Student: The target here is a DUF5069 domain-containing protein from Candidatus Manganitrophaceae, and the binder is a minibinder of 88 residues.
Target sequence: MKEKAPDLTKAFPRSPKEKLGGYAHLARMADKARAKGAGTLGEYLYPCPLDQALLKFLGLDGDLFQKAAVELGDQDLLKWFQHNAKVHTPEQIDAWNREFLSRTPQDEESRWRFLKTRERVAPNRTDVTSWIDLLDLEEGREVPQRTVKR
Starting binder sequence: SPRAPLEDQIFMLRAFLRLLREEGEREVAERAEAELRRRMAEAGEDGEPSVEGPEELYRALRSYYERGEATAEELFERVLRILEAPRR

Modelled complex:
């Protein structure tokens, strides 16, 4: 079943926490790839750095993924995925998802970029330290109170 | 190329301008203020730029500046790259 391309000038893509085929971010990446194909990507970027990380883990070319996502709905995209992506064990997928969902700024410029957005959208949420939580905050989704690590 | 939202750009420049004024970096401060005023005008805001808040971002920029590893000019160049970077 073919998915309708989202208009990302008017709506948000799915959360990077949402799984497709067991992979975090894959649902969101498909939304952005489809929107790029439809010319409705707006201010979003495909492939963004988070997309590039997932594509590398999957062993997929970003342009080939885009073509598949545009032509195929999620169900058929997963069938295409099974024949084209690297094969991973459930343990490898779980480890990837945990690492991906916990990514934090790794250098000063990334930290400044993170802080400018967090302070603008949610200045009292200093418990939010991951890129993925920040994306959810920016896009108006609930982010549970996190335990601050010492 | 895609740019950060205008509001984020204003927020970043306010924090940086505060640092530059406090350190007496007059020439870089004048350029940073010009960049800020341009974006404020684009957003429909007039008047003097406020440099109060964003406190956490300001502290991060100040901590980096105090390491002495970059001149104010080099830091300005890095700030400008962040303003031009994709948001998402």
């Amino acid at each position: 079943m073919k998915e309708k391309a989202p208009d990302l000038t008017k709506a948000f893509p799915r959360s990077p926490k949402e799984k497709l085929g067991g992979y975090a971010h894959l649902a969101r990446m498909a939304d952005k790839a489809r929107a790029k194909g439809a010319g409705t990507l707006g201010e979003y970027l495909y492939p963004c750095p988070l997309d590039q990380a997932l594509l590398k883990f999957l062993g997929l070319d970003g342009d080939l993924f885009q073509k598949a996502a545009v032509e195929l709905g999620d169900q058929d995209l997963l069938k295409w995925f099974q024949h084209n992506a690297k094969v991973h064990t459930p343990e490898q997928i779980d480890a990837w998802n945990r690492e991906f969902l916990s990514r934090t700024p790794q250098d000063e410029e990334s930290r400044w970029r993170f802080l400018k957005t967090r302070e603008r959208v949610a200045p009292n949420r200093t418990d939010v330290t991951s890129w993925i939580d920040l994306l959810d905050l920016e896009e108006g989704r609930e982010v549970p109170q996190r335990t601050v690590k010492r | 190329s895609p740019r950060a939202p205008l509001e984020d750009q204003i927020f970043m420049l306010r924090a940086f301008l505060r640092l530059l004024r406090e350190e007496g970096e007059r020439e870089v401060a004048e350029r940073a203020e010009a960049e800020l005023r341009r974006r404020m005008a684009e957003a429909g805001e007039d008047g003097e730029p406020s440099v109060e808040g964003p406190e956490e971002l300001y502290r991060a920029l100040r901590s980096y500046y105090e390491r002495g590893e970059a001149t104010a000019e080099e830091l300005f160049e890095r700030v400008l790259r962040i303003l031009e970077a994709p948001r998402r």
Where on the target does the binder sit?

Tutor: Mostly on a helical surface running from the target's Glu108 to Arg120. Trp112 offers a broad aromatic face there, amid many charged residues. Nearby lie the loop around Glu43 to Leu45, a patch with Cys48 and Leu50, and a helix carrying Trp131, Leu135 and Glu138. The binder uses helices 1, 3 and 4 and its C-terminal tail. Everything said here about structure or binding comes from computer prediction, not from measurement. The starting design is the first reference, and an edit is kept only if its variant is predicted to beat the reference.

Student: Start with helix 3 of the binder. Does the Glu56Tyr/Leu57Trp/Tyr64Ile variant still hold onto the target as well as before?

Tutor: No, it is predicted to hold on far less well, so the reference stays. Glu56 pairs with the target's Arg118, Leu57 packs on Trp112, Leu115 and Lys116, and Tyr64 packs on Glu108 and Trp112. The variant's placement is too uncertain to show what replaces these contacts. Losing the charge at 56 may contribute, but the three edits can't be separated.

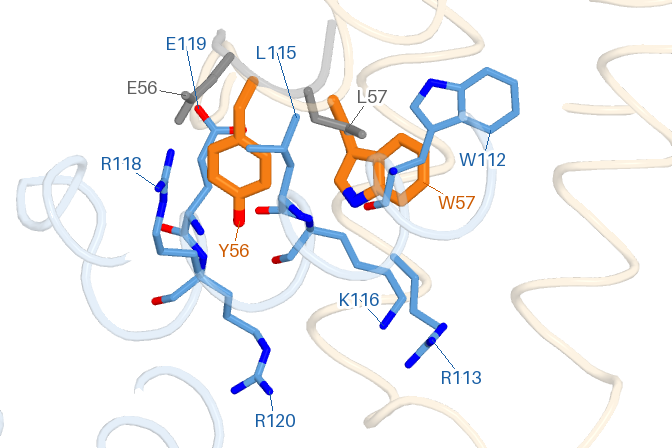
Glu56Tyr and Leu57Trp, laid onto the earlier design's pose, with old side chains in gray, new ones in orange and the target's Trp112, Arg113, Leu115, Lys116, Arg118, Glu119 and Arg120 in blue. In every panel, a dashed line is a polar contact in that particular model; the discussion ignores those that don't recur across predictions.

Student: Take position 64 alone, then. Would Tyr64Met hurt how this binder sticks to the target?

Tutor: Yes, it's predicted to hurt badly, and the reference is unchanged. Tyr64 lies against the target's Glu108 and Trp112. Methionine is greasy but not aromatic, which may suit Trp112 less well. That is only an inference, since the model gives no dependable pose for the variant.

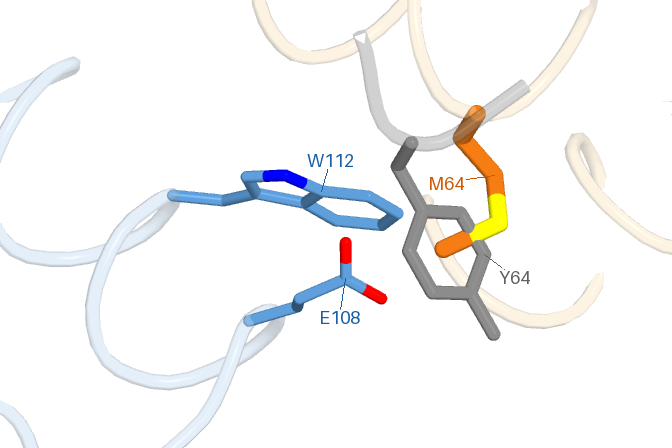
Tyr64Met beside the target's Glu108 and Trp112.

Student: One turn along helix 3, Arg67 forms a salt bridge with the target's Glu108. Is Arg67Thr deleterious to binding?

Tutor: No, it is predicted to be about neutral, so it isn't carried forward. Thr67 makes no lasting contact with the target, and the salt bridge is gone. Apparently that charge pair adds little here, perhaps because it is exposed to water.

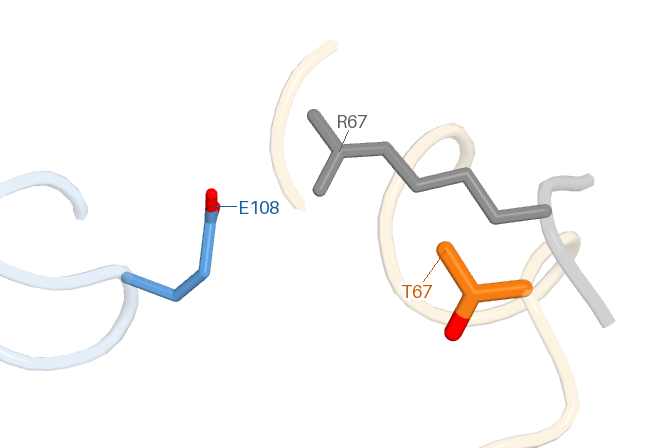
Arg67Thr beside the target's Glu108.

Student: At the C-terminal tail, Arg88 only grazes the target's Tyr44, Leu45, Cys48 and Leu135. Had Arg88Trp been chosen, would the binder have held on more firmly?

Tutor: No, far less firmly, by prediction, and the reference stands. Tryptophan's bulk may be hard to fit there, but with no reliable pose, the contacts cannot confirm it.

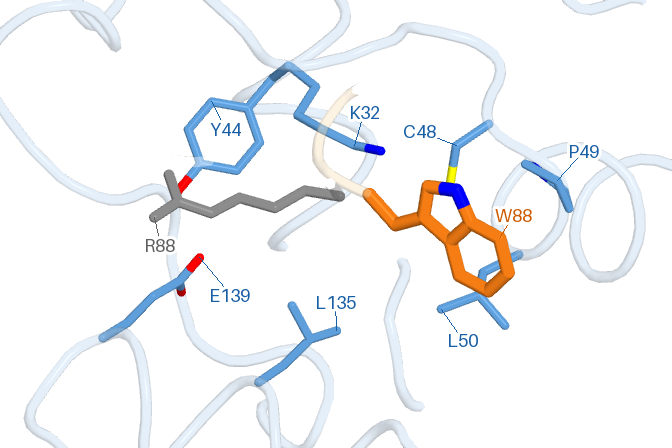
Arg88Trp near the target's Lys32, Tyr44, Cys48, Pro49, Leu50, Leu135 and Glu139.

Student: Back on helix 3, Ala60 lightly touches the target's Arg111, Trp112 and Leu115. Is the Ala60Gly variant worth pursuing for binding?

Tutor: No, it is predicted to bind worse, so Ala60 remains. Gly60 keeps only a light touch on Trp112, and Glu55 loses its backbone hydrogen bond to Glu119. Glycine also makes helices more flexible, which may explain part of the drop.

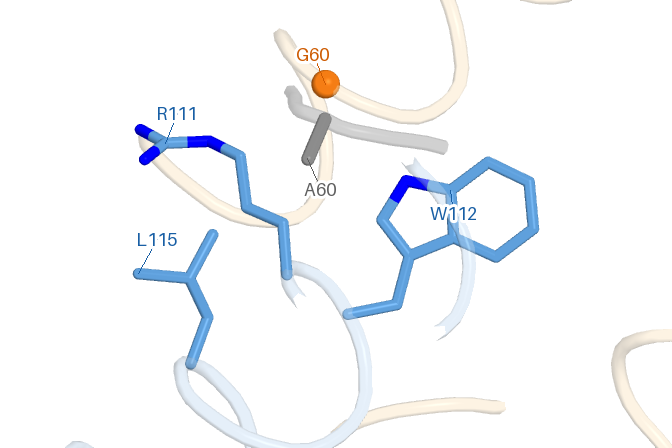
Ala60Gly beside the target's Arg111, Trp112 and Leu115.

Student: Does the Phe11Leu/Ala60Arg/Arg87Ala variant, which touches helix 1, helix 3 and the tail, still hold on as well as before?

Tutor: No, the prediction is far weaker binding, and nothing is kept. In the reference, Phe11 packs on the target's Glu119 and Arg120, while Arg87 pairs with Glu138. Arg60 would bring a positive charge near the target's Arg111, a plausible problem. The new pose is too unsure to divide the blame.

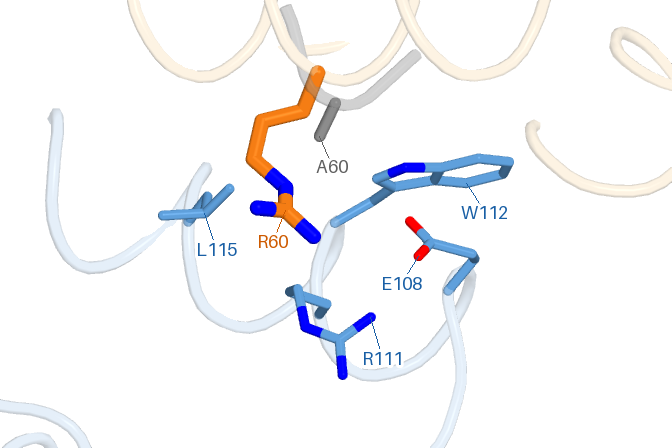
Ala60Arg near the target's Glu108, Arg111, Trp112 and Leu115.

Student: Would Ala4Lys/Ile82Arg/Arg87Leu hurt how the binder sticks to the target?

Tutor: Yes, it's predicted to hurt severely, leaving the reference in place. Ile82, on helix 4, packs on the target's Glu109, Trp112, Arg113 and Lys116; Ala4 only brushes Lys116. Two new positive charges near those basic residues could repel, and Arg87 gives up its pairing with Glu138. No trustworthy pose shows which edit matters most.

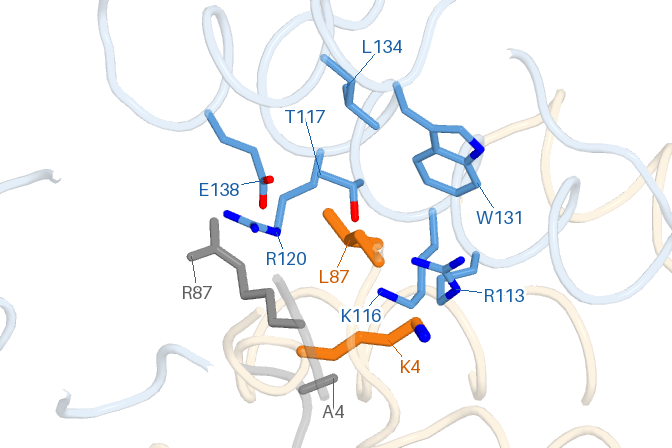
Arg87Leu and Ala4Lys, laid onto the earlier design's pose, with the target's Arg113, Lys116, Thr117, Arg120, Trp131, Leu134 and Glu138.

Student: Is Leu61Trp/Arg78Ser/Arg81Leu deleterious to binding of the target?

Tutor: Yes, strongly so in the predictions, and it is dropped. Leu61 packs on the target's Trp112, and Arg78 and Arg81 both pair with Glu109. The variant removes both positive charges facing that glutamate, a likely cost. Its pose is unclear, so the larger side chain at 61 can't be judged separately.

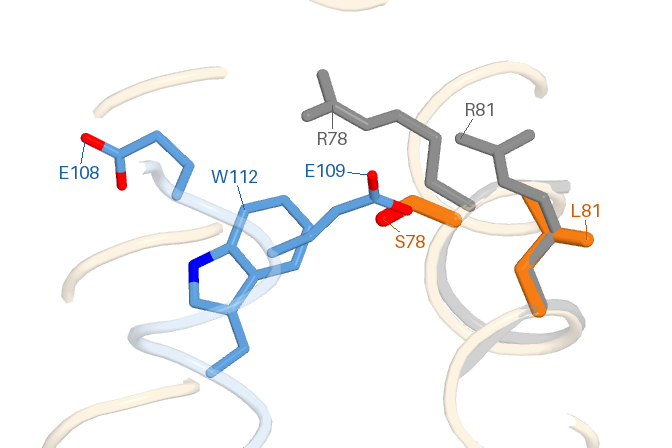
Arg78Ser and Arg81Leu, laid onto the earlier design's pose, beside the target's Glu108, Glu109 and Trp112.

Student: Had Pro2Ala/Ile82Val/Arg88Leu been chosen, would the binder have held onto the target more firmly?

Tutor: Yes, more firmly, by prediction, and this variant becomes the reference. Leu88 now packs on the target's Cys48, Leu50, Arg113, Trp131 and Leu135, and its backbone hydrogen-bonds to Arg28 and Lys32. Val82 keeps Glu109, Arg113 and Lys116 but loses Trp112, and Ala2 just grazes Glu43 and Tyr44. A greasy side chain suits the patch at 88, a likely source of the gain, though the edits came together.

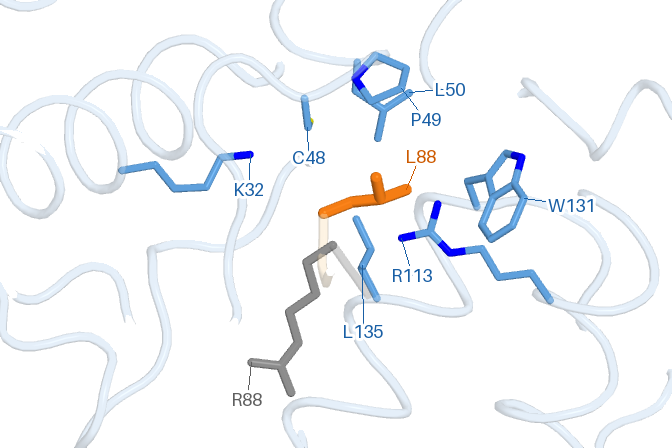
Arg88Leu among the target's Lys32, Cys48, Pro49, Leu50, Arg113, Trp131 and Leu135.

Student: From that new reference, is the Arg3Lys/Glu7Trp/Ala60Trp variant worth pursuing for binding?

Tutor: No, it is predicted to bind worse, and the reference holds. Trp60 does pack on the target's Arg111 and Leu115, and Trp7 still packs on Arg120. But Glu7's salt bridge with Arg120 disappears, Arg78 no longer packs on Trp112, and Leu88 loses its backbone bond to Lys32. Perhaps the added bulk shifts the binder slightly.

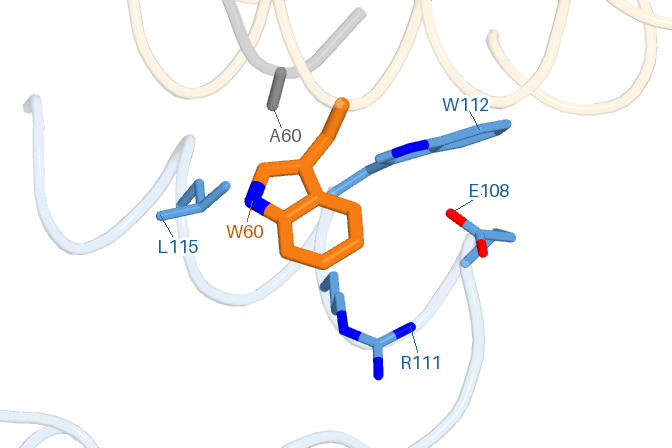
Ala60Trp beside the target's Glu108, Arg111, Trp112 and Leu115.

Student: Does the Ala2Gly/Glu45Tyr/Leu75Gln variant still hold onto the target as well as the reference?

Tutor: Yes, and better, according to the predictions, so it becomes the new reference. Gln75, on helix 4, still packs on the target's Trp112, as Leu75 did. Position 45 has no steady contact before or after, and Gly2 loses a light touch. Val79 gains packing on Trp112, while several backbone hydrogen bonds vanish. These mixed changes don't say which edit helps.

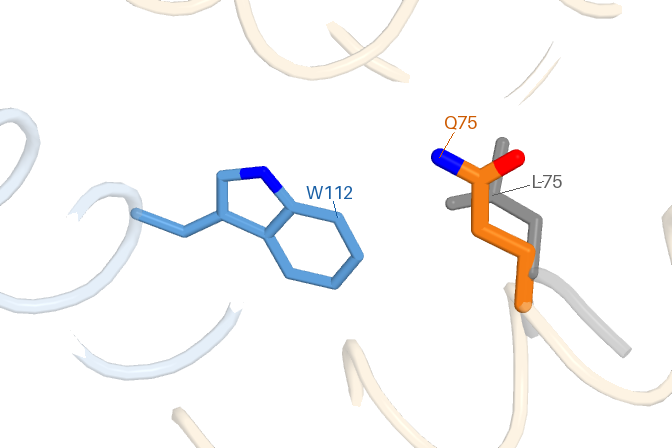
Leu75Gln beside the target's Trp112.

Student: Would Phe11Leu/Met12Phe/Leu88Arg hurt how this binder sticks to the target?

Tutor: Yes, it's predicted to hurt greatly, and all three are rejected. Leu11 still packs on the target's Glu119 and Arg120, and Phe12 keeps Trp112 and adds Lys116. The visible loss is at 88: arginine gives up all of leucine's packing and sits near Arg113, a like charge. That probably contributes, though the edits aren't isolated.

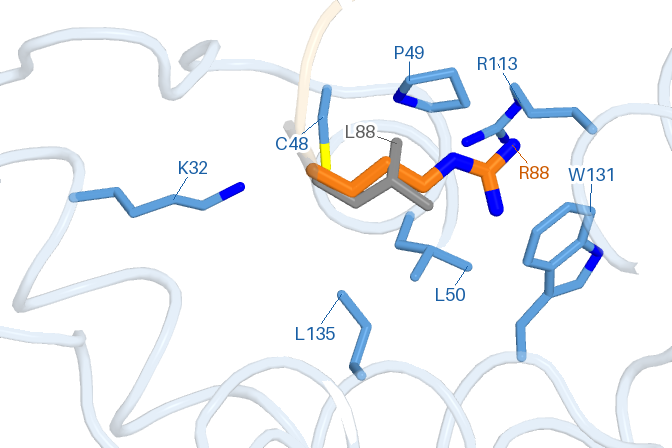
Leu88Arg among the target's Lys32, Cys48, Pro49, Leu50, Arg113, Trp131 and Leu135.

Student: Is Pro54Tyr/Gln75Arg/Arg78Tyr deleterious to binding?

Tutor: Yes, very much so by prediction, and the reference stays. Tyr78 still packs on the target's Glu109 and Trp112 and hydrogen-bonds to Glu109's backbone, but the salt bridge to Glu109 is lost. Arg75 drops Gln75's packing on Trp112, and Tyr54 merely skims Glu119, where Pro54 packs. Losing the charge pair at 78 is one likely cost among several.

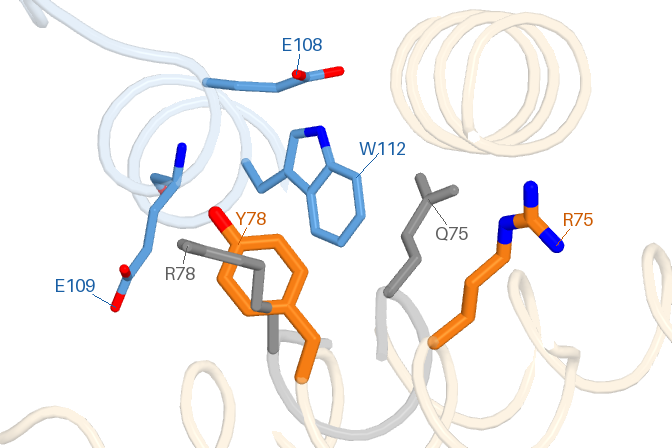
Arg78Tyr and Gln75Arg beside the target's Glu108, Glu109 and Trp112.

Student: Near the start of helix 1, Pro5 packs on the target's Arg120. Had Pro5Arg been chosen, would the binder have held on more firmly?

Tutor: Yes, more firmly, the predictions say, and Arg5 is carried forward in a new reference. Arg5 leaves Arg120 and packs on the target's Glu43 instead, while Ala4's backbone gains a hydrogen bond to Arg120. Opposite charges at 5 and Glu43 plausibly help, and this edit stands alone.

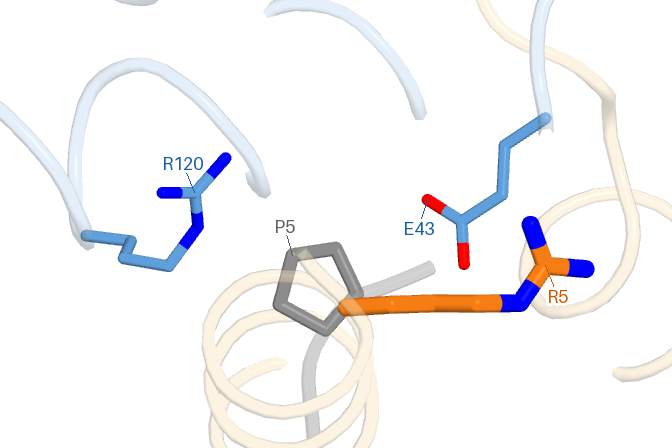
Pro5Arg near the target's Glu43 and Arg120.

Student: Is the Pro54His/Tyr64Met/Val82Gln variant worth pursuing for binding?

Tutor: No, it is predicted to bind worse, so none of it is kept. His54 gains a hydrogen bond to the target's Glu119, and Met64 still packs on Glu108 and Trp112. Gln82 hydrogen-bonds to Glu109 and Arg113 but loses packing on Trp112, Arg113 and Lys116. Swapping a greasy side chain for a polar one there may cost more than it returns.

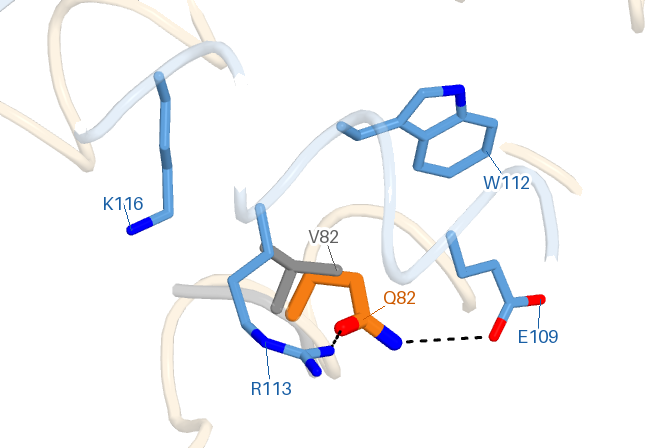
Val82Gln beside the target's Glu109, Trp112, Arg113 and Lys116.

Student: Does the Ala4Val/Glu7Ile/Leu88Glu variant still hold onto the target as well as before?

Tutor: No, far less well, by prediction, and the reference is unchanged. Glu88 pairs with the target's Arg113 and still packs on Cys48 and Leu50, but loses Trp131 and Leu135. Val4 and Ile7 both pack on Arg120, though position 4 loses its backbone hydrogen bond there. A charge at the greasy patch is a reasonable suspect, not a proven one.

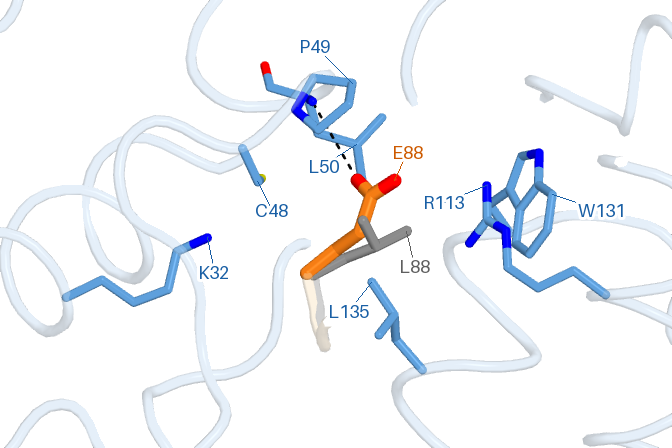
Leu88Glu among the target's Lys32, Cys48, Pro49, Leu50, Arg113, Trp131 and Leu135.

Student: Glu7 also appears alone. Would Glu7Tyr hurt how this binder sticks to the target?

Tutor: No, likely no real effect, so the reference keeps Glu7. Tyr7 has no steady contact, whereas Glu7 packs on the target's Arg120, and Asp8 loses its hydrogen bond to Thr117. The predicted binding seems to depend little on either contact.

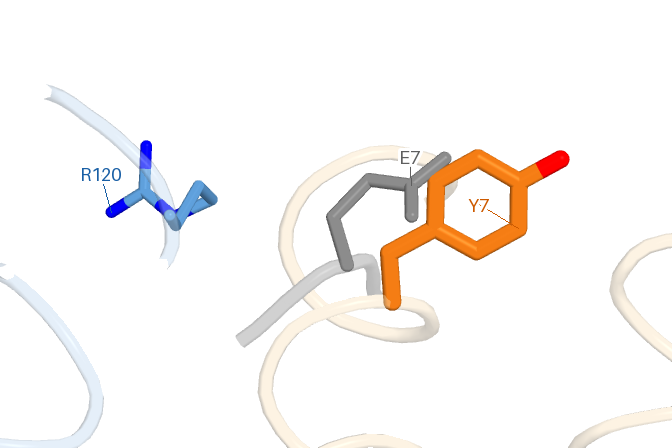
Glu7Tyr near the target's Arg120.

Student: Is Leu61Phe/Ala85Val/Arg87Gln deleterious to binding of the target?

Tutor: Yes, heavily, in the predictions, and the reference stands. Phe61 and Val85 still pack on the target's Trp112 and Arg113, respectively. Gln87 keeps its backbone bonds to Glu43 and Leu45 and reaches Glu138, but loses the salt bridges to Glu138 and Glu139. Losing that positive charge likely matters, though Val82 and Leu88 also lose packing.

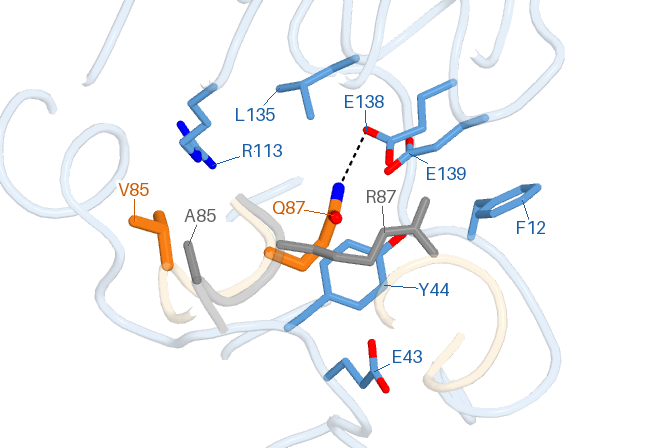
Arg87Gln and Ala85Val near the target's Phe12, Glu43, Tyr44, Arg113, Leu135, Glu138 and Glu139.

Student: Had Phe11Tyr/Ala60Leu/Leu61Lys been chosen, would the binder have held on more firmly?

Tutor: No, far less firmly, by prediction, and the edits are discarded. Leu60 gains packing on the target's Arg111 and Trp112, and Lys61 pairs with Glu108 while still packing on Trp112. Yet Tyr11 swaps its packing on Glu119 and Arg120 for a hydrogen bond to Glu119, and helix 1 loses contacts at Ala4, Glu7 and Asp8. The loosened helix 1 may explain the drop, but no single edit can be blamed.

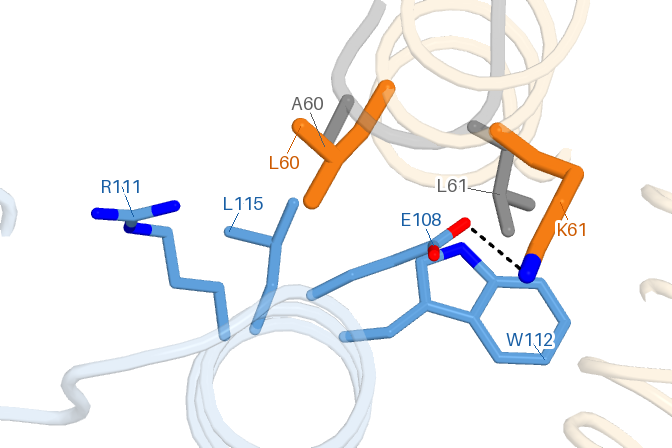
Ala60Leu and Leu61Lys beside the target's Glu108, Arg111, Trp112 and Leu115.

Student: So which design comes out best overall?

Tutor: The Pro5Arg variant, which also carries Gly2, Tyr45, Gln75, Val82 and Leu88. It is predicted to bind far better than the starting design, with a confidently modelled interface.
Final binder sequence: SGRARLEDQIFMLRAFLRLLREEGEREVAERAEAELRRRMAEAGYDGEPSVEGPEELYRALRSYYERGEATAEEQFERVLRVLEAPRL

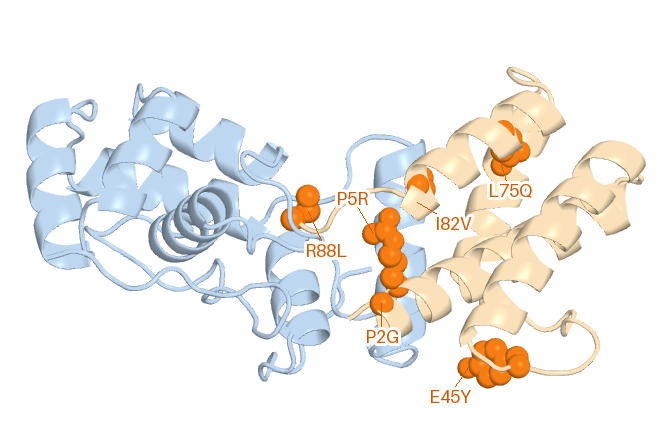
The whole final complex, with the target in pale blue, the binder in pale orange and the side chains that differ from the start as orange spheres.

Student: What does this target want from a binder?

Tutor: The predictions favor a snug, mostly greasy surface over the target's Trp112, built from Met12, Leu57, Leu61, Tyr64 and Val82. Tyr64 has the clearest support, since methionine alone fails there. Position 60 favors a small alanine: glycine alone is worse, and the larger residues tried all lose, though always in company.

Around that core, charges should be matched. Asp8 faces the target's Lys116 and Arg120, Glu56 faces Arg118, Arg78 and Arg81 face Glu109, and Arg87 faces Glu138 and Glu139. Variants losing the charge at 56, 78, 81 or 87 all do worse, but only alongside other edits. Arg5 near Glu43 helps by itself. Not every charge counts equally: Arg67Thr and Glu7Tyr are each about neutral.

At the tail, position 88 favors leucine against Cys48, Leu50, Trp131 and Leu135. Tryptophan alone fails there, and arginine and glutamate fail in combinations. At 82, valine appears in a winning set, while arginine and glutamine appear only in losing ones. So avoid charge in the greasy patches, avoid bulk at 60, and don't assume that a new contact repays the ones it displaces.